How does a helical binder cover exposed hydrocarbon while satisfying the polar groups around it? That is the problem at this site on a DUF2691 family protein from Flavobacterium. The target's I44, L52 and L83 lie among strand backbone, the polar H80 and Q81, and the acidic E55 and D117.

Target: MIIKKIIIAGKSDETVLSITLKDILYCIDNPSSYKWNLLWIEGIGTYEDSILDFEAKINELNNGIQFEFDELIKLSDSMHQILELTLIADLKVEKLIRYETDTQMYKNCKYVIELIDSCFWEFTSSDINTIEIIKQKFDGVFDVENVNFLSL

Starting minibinder: RKLTIEEIIEIIPEFAEEVIESGVGKKEAISLLFGLFKFLLEQIEKELDEEVLDILYDYYLEALKEVSK

Modelled complex:
């Protein structure tokens, strides 16, 4: 199985990255068929009564919070700015856990979507077709150097 | 004591000026403003709703643009 990672940085003149979680999620074919767990979020927004309480709640849960796809879209729409995010997906709910290493997470999850410092997304998957869609849809998309090291 | 919306609006540009004068790099400046803004939102005297957040976020975003120049 070949697992690839890309960086989605957007246009170089943006102070805050304009590419949203929703923009990325809509590139995935039949995304509602997957199970989704949010393992980490830090940001500014109005999701639920308090984003601070929501962030704390996720951190206390062993495997984060499971989301239906429509609820992920609502989360994305409710955030003014996300600083950090870790979201994992697979067909099998038992794979949606907190792994000891990032390498284990990348190997076991069909999709891993990460936001780093509000600056760029990292998208890791074996779904090469979705990766090609993302590369064509957005500006500032790069392969990670030595991208195939995850398959070795 | 909690902070008023007006007090938060005044603090944001003052801190941005301090960050600019400090000479830190662009990435560090953005991180400092994010940290300040999130801290100020915790200190607000009334419940934060979407309308209040939209107003405050506009001031914060303007400050981010200034430190990023």
């Amino acid at each position: 199985m070949i697992i690839k990672k890309i960086i989605i940085a957007g246009k170089s003149d943006e102070t805050v990255l304009s590419i949203t979680l929703k923009d990325i999620l809509y590139c995935i074919d039949n995304p509602s068929s997957y199970k989704w767990n949010l393992l980490w979020i830090e940001g500014i927004g109005t999701y639920e009564d308090s984003i601070l309480d929501f962030e704390a709640k996720i951190n206390e849960l062993n495997n984060g919070i499971q989301f239906e796809f429509d609820e992920l879209i609502k989360l994305s729409d409710s955030m003014h700015q996300i600083l950090e995010l870790t979201l994992i997906a697979d067909l099998k709910v038992e794979k949606l856990i907190r792994y000891e290493t990032d390498t284990q997470m990348y190997k076991n999850c069909k999709y891993v979507i990460e936001l780093i410092d509000s600056c760029f997304w990292e998208f890791t998957s074996s779904d090469i077709n979705t990766i090609e869609i993302i590369k064509q849809k957005f500006d500032g998309v790069f392969d990670v150097e030595n991208v195939n090291f995850l398959s070795l | 004591r909690k902070l008023t919306i007006e007090e938060i609006i005044e603090i944001i540009p003052e801190f941005a000026e301090e960050v600019i004068e400090s000479g830190v790099g662009k990435k560090e400046a953005i991180s400092l403003l994010f940290g300040l803004f999130k801290f100020l939102l915790e200190q607000i005297e009334k419940e934060l709703d979407e309308e209040v957040l939209d107003i405050l976020y506009d001031y914060y975003l303007e400050a981010l643009k200034e430190v990023s120049k």

The binder meets the site with its second and third helices. Each step applies one or more swaps to the baseline, the best design so far. All structures and binding effects here are a model's predictions, and none is measured.

Claim: the binder's V52->A variant is predicted to bind better than the baseline. Agree or disagree?

Prediction: Agree, and it becomes the baseline. Neither side chain at this third-helix position steadily touches the target, but the pose shifts. The binder's K27, K38 and E45 gain the target's C119, I44 and S50 respectively, while binder L53 leaves target G45, T46 and H80. The smaller alanine may let the helices settle differently.

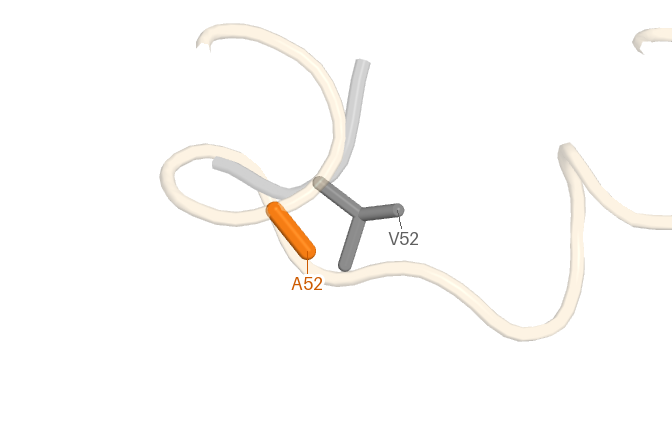
V52->A with the old binder overlaid on the new pose, old side chain gray and new orange; target residues, blue in close-ups, are too distant to appear. In every panel, a dashed line is a polar contact in that particular model; the text goes by what most predictions agree on, which may be fewer bonds.

What is the predicted binding consequence of S68->V?

Prediction: Decline. Both residues touch the target's T15 from the end of the third helix, yet the contacts gained in the first step disappear. Valine lacks a hydroxyl and is less comfortable in a helix, either of which could matter.

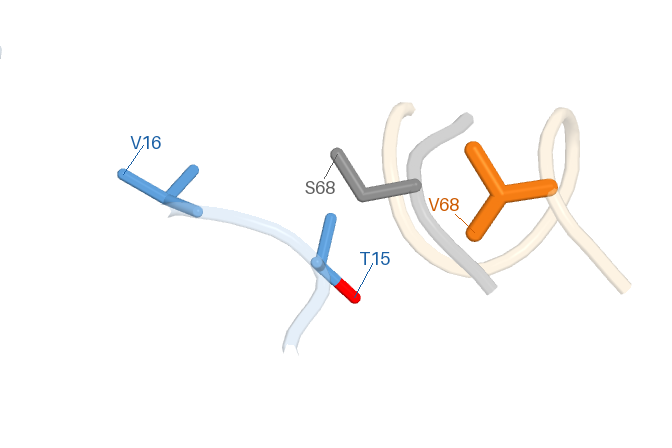
S68->V beside target T15 and V16.

What is the expected binding outcome of I5->V/S68->V?

Prediction: Probably diminished binding. The binder's position 5, in the first helix, stays off the interface, and V68 still meets target T15. Binder K27 and K38 again lose target C119 and I44. S68->V is unfavorable alone, and shortening I5 does not rescue it.

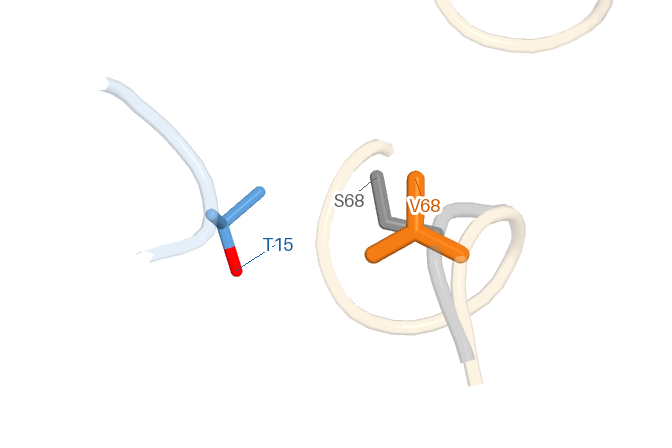
S68->V near target T15, with the old binder overlaid on the new pose.

True or false: K27->Y/S68->Y strengthens predicted binding.

Prediction: False; binding gets weaker. The tyrosines keep the old partners, target C119 for position 27 and T15 for position 68, while binder E45 loses its hydrogen bond to target S50. The bulky rings may disturb the fit, but their effects cannot be separated.

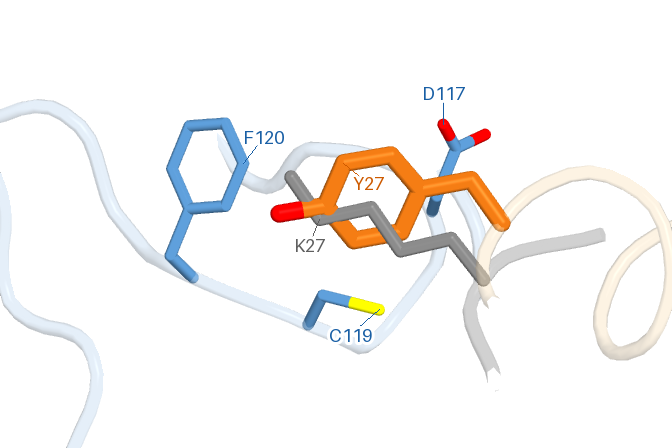
K27->Y with target D117, C119 and F120.

Claim: E45->D/K65->E is predicted to outdo the baseline. Agree or disagree?

Prediction: Disagree; it binds worse. From the second helix, binder E45 hydrogen-bonds to target S50 and the I51 backbone and rests against L52. Aspartate, one carbon shorter, holds none of these, and the pose shifts. Binder E65 gains a hydrogen bond to target T15 that K65 lacks. Lost reach at 45 is a plausible cause, though it is not isolated.

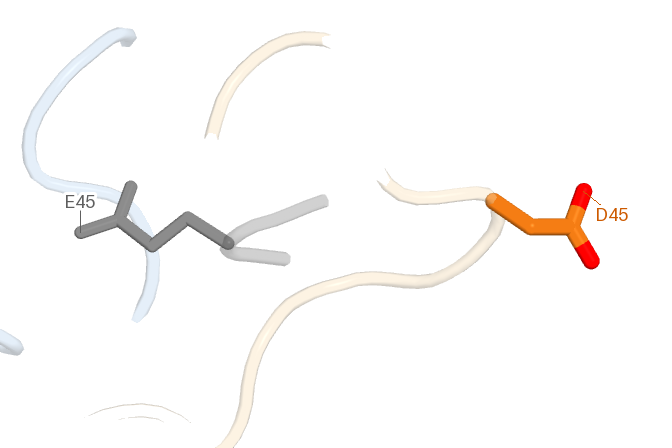
E45->D with the old binder overlaid on the new pose and no target residue near enough to draw.

Which verdict describes the predicted effect of E45->R on binding?

Prediction: Decline. Arginine keeps the hydrogen bond to target S50 and forms a salt bridge with D53, but gives up the I51 backbone and L52. The pose shifts, and binder K46 loses its own bridge to D53. Together with the aspartate result, this suggests that the spot suits both glutamate's length and its ability to accept hydrogen bonds.

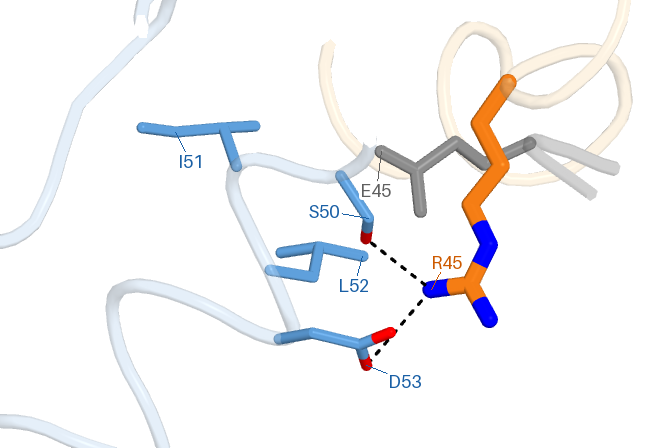
E45->R among target S50, I51, L52 and D53.

How is Y57->M expected to affect binding?

Prediction: Probably greatly diminished binding. In the third helix, binder Y57 lies against target I44, G45 and H80 and hydrogen-bonds to the G45 backbone. With methionine, the model cannot place the binder reliably. A flexible chain presumably cannot replace a flat ring carrying a hydroxyl.

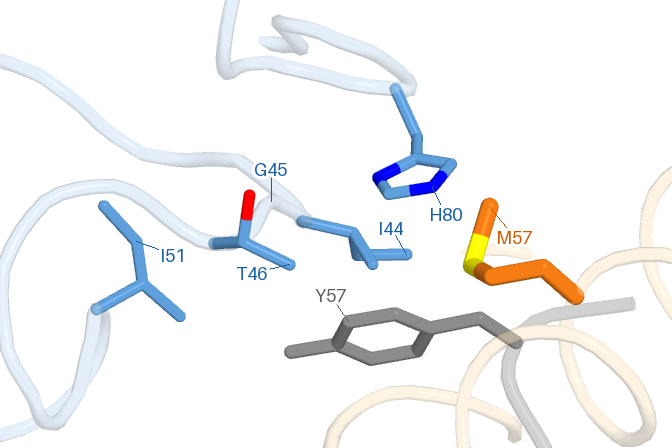
Y57->M with target I44, G45, T46, I51 and H80.

True or false: S31->N/D54->N improves predicted binding.

Prediction: True, and both swaps enter the baseline. Neither original residue has a steady partner. In the second helix, N31 now hydrogen-bonds to target D117, while N54 in the third only grazes T46. The longer reach of the amide at 31 may help, as may removing a negative charge near an acidic target.

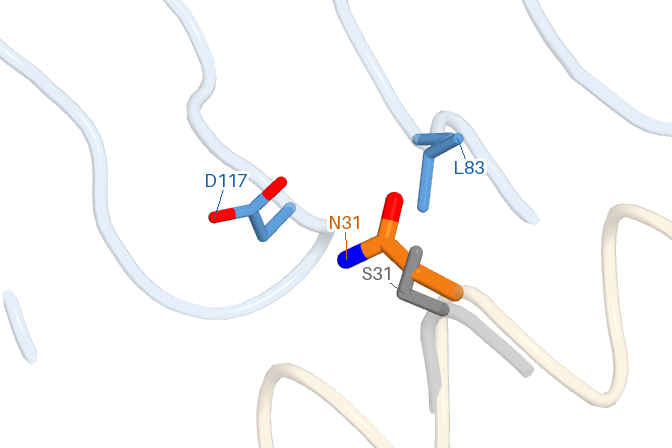
S31->N near target L83 and D117.

Claim: F34->Y makes a better binder in the model. Agree or disagree?

Prediction: Disagree; it is about equal, so F34 stays. Both rings, projecting from the second helix, cover target E42, G43, I44 and L83. Tyrosine adds a hydrogen bond to the G43 backbone but loses Q81. The new bond may only repay the cost of taking a hydroxyl out of water.

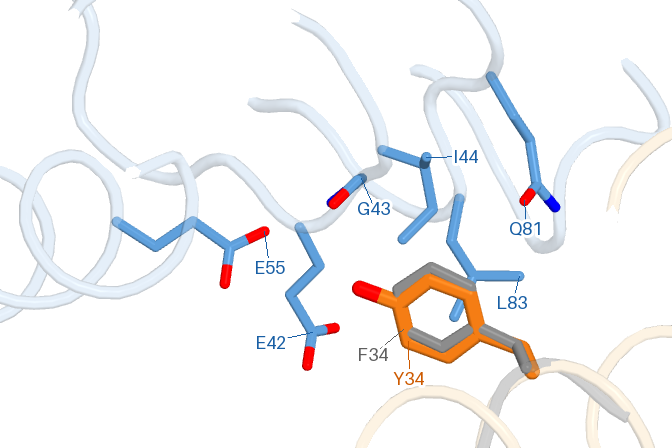
F34->Y against target E42, G43, I44, E55, Q81 and L83.

In brief, what is the computed binding consequence of K27->L/N31->S?

Prediction: Steep decline. In the baseline, binder K27 lies along target D117, C119 and F120, and N31 bonds to D117. The variant has no dependable pose. Earlier baselines tolerate serine at 31, so suspicion falls on leucine beside the charged D117, or on losing both polar partners at once.

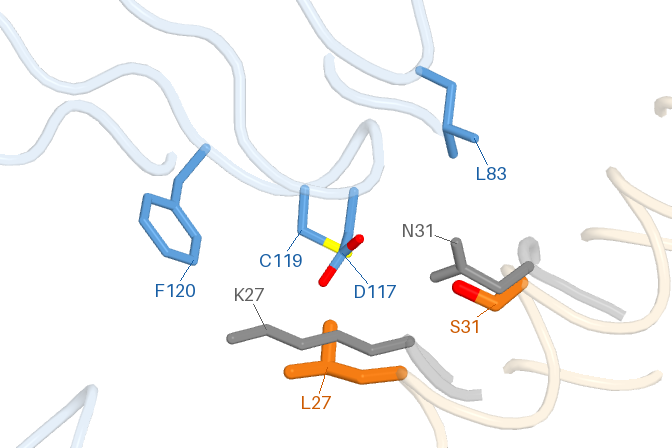
K27->L/N31->S near target L83, D117, C119 and F120.

What binding outcome is expected from K27->S/E50->A?

Prediction: Probably improved binding, and this pair is carried forward. Binder S27 gives up lysine's contacts with target C119 and F120 but hydrogen-bonds to D117, so a positive charge at 27 appears unnecessary. Position 50, in the third helix, has no steady partner before or after, though alanine favors a helix and removes another acid. Either swap could contribute.

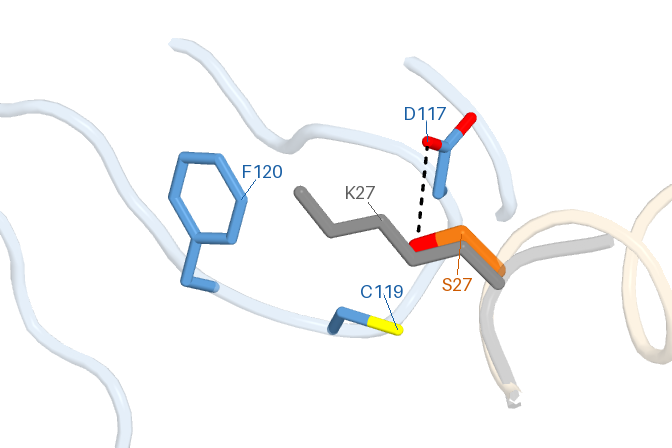
K27->S with target D117, C119 and F120.

True or false: the binder's E42->V/I44->Y strengthens predicted binding.

Prediction: False; binding gets much weaker. In the second helix, binder E42 rests against target L52, which V42 hardly reaches, and binder position 44 has no steady partner as either residue. Binder L41 and E45 also lose L52, and E45 loses its bond to the target's I51 backbone. The large tyrosine may distort the binder's own packing.

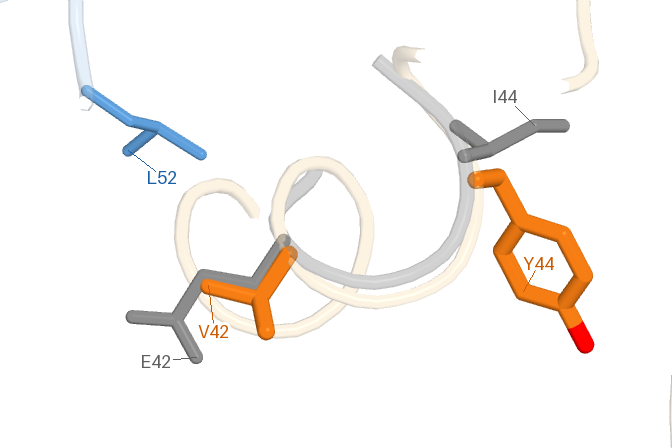
The binder's E42->V/I44->Y near target L52.

Claim: F37->I/L53->I is predicted to beat the baseline. Agree or disagree?

Prediction: Disagree; it binds far worse. Binder I37, in the second helix, still touches target I44 as phenylalanine does. In the third helix, I53 reaches target G45 and T46, where L53 has no steady contact. However, binder K26 loses target C119 and binder E45 its bond to S50. Branching close to the backbone may unsettle the helices, with neither swap singled out.

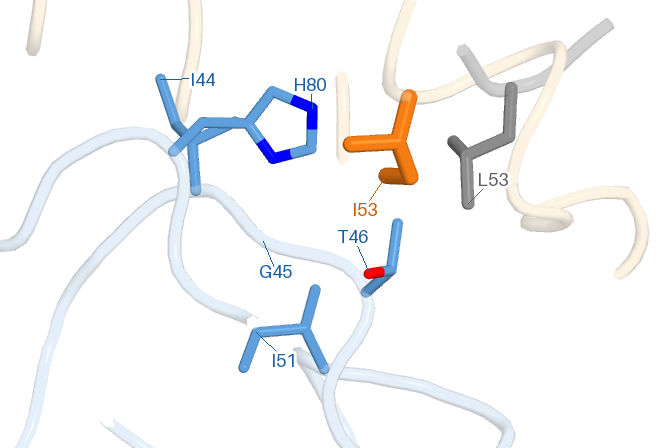
L53->I with target I44, G45, T46, I51 and H80.

How would you sum up the predicted binding effect of L41->M?

Prediction: Sharp decline. Binder L41 presses on target L52, whereas methionine finds no steady contact. Further along the same helix, K26 loses the target's T15 backbone and C119. Leucine's compact, branched shape seems to matter beyond its hydrophobicity.

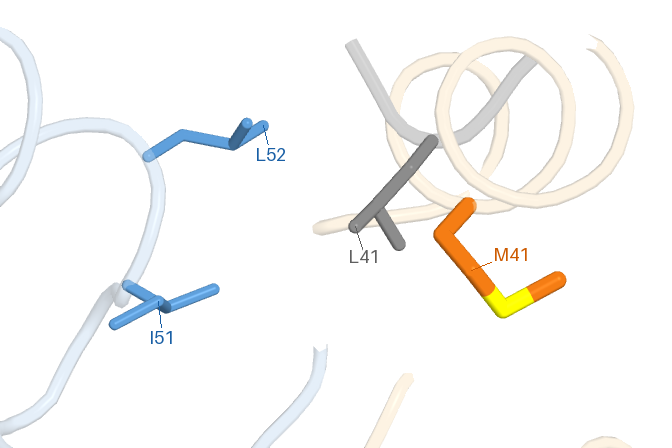
L41->M near target I51 and L52.

What does the model expect of binding with R1->N/S68->V?

Prediction: Probably diminished binding. The binder's first residue stays clear of the target, and position 68 still touches T15. Binder K26 loses target T15 and C119, and binder L41 loses L52. This echoes the earlier V68 variants, although R1->N is not tested alone.

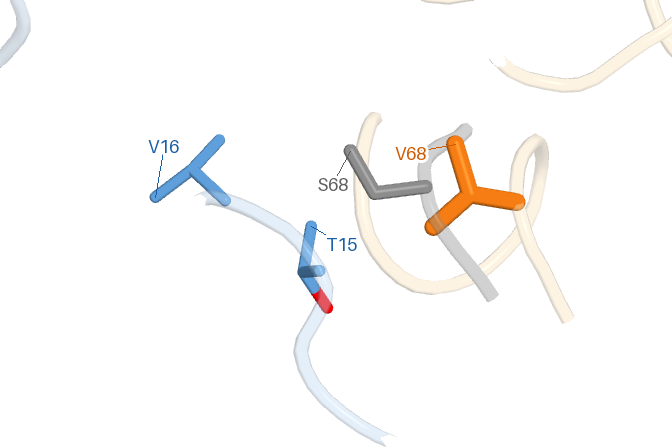
S68->V next to target T15 and V16.

True or false: the binder's E42->V alone strengthens predicted binding.

Prediction: False; binding is essentially unchanged, and the baseline stands. Valine touches target L52 just as glutamate does, so the charge seems dispensable. This points to I44->Y, alone or in combination, as the source of the earlier pair's large predicted loss.

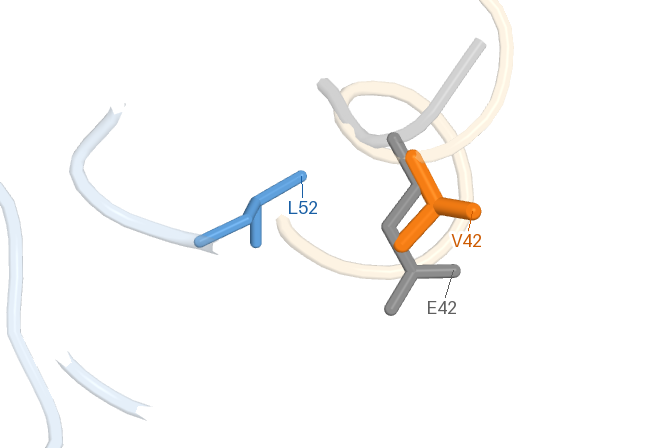
The binder's E42->V beside target L52.

Claim: E47->S/D49->S is predicted to bind better than the baseline. Agree or disagree?

Prediction: Disagree; it is about equal and is not kept. These positions, at the end of the second helix and in the following loop, have no steady target contact before or after. Binder Y57 slips off target G45 without evident cost. Removing acids is apparently not enough in itself.

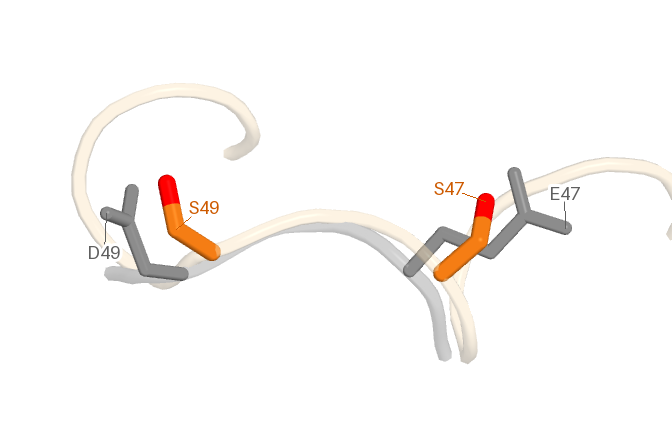
E47->S/D49->S, with no target residue near enough to draw.

The best design carries K27->S/S31->N/E50->A/V52->A/D54->N. It is predicted to bind far better than the start, with a confidently modelled interface.

Final design: RKLTIEEIIEIIPEFAEEVIESGVGKSEAINLLFGLFKFLLEQIEKELDAEALNILYDYYLEALKEVSK

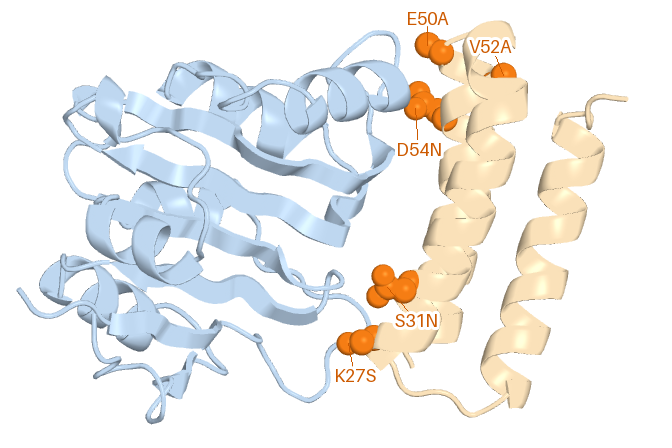
The final complex, target pale blue and binder pale orange, with side chains that differ from the start as orange spheres.

What does this target want from a binder? The predictions favor an aromatic center, with binder F34 (or tyrosine) over target G43 and L83, and F37, Y57 and Y60 around target I44. Y57 also bonds to the target's G45 backbone, and Y60 to Q81. Target L52 is best served by leucine at binder 41, with glutamate at 45 reaching S50 and the I51 backbone.

Around the rim, they favor the small hydrogen-bond donors S27 and N31 facing target D117, and serine at 68 beside T15. The binder's K38 and K46 pair with target E55 and D53, and K26 bonds to the E14 and T15 backbone, though none of these lysines is tested. Away from the interface, alanine is favored at binder 52.

The predictions argue against methionine at binder 41 or 57, arginine at 45 and valine at 68. On evidence from paired swaps, they also discourage aspartate at 45, leucine or tyrosine at 27, tyrosine at 44 or 68, and isoleucine at 37 and 53 together. A new contact is worth little in these models if it displaces the ones that hold the second helix against the target.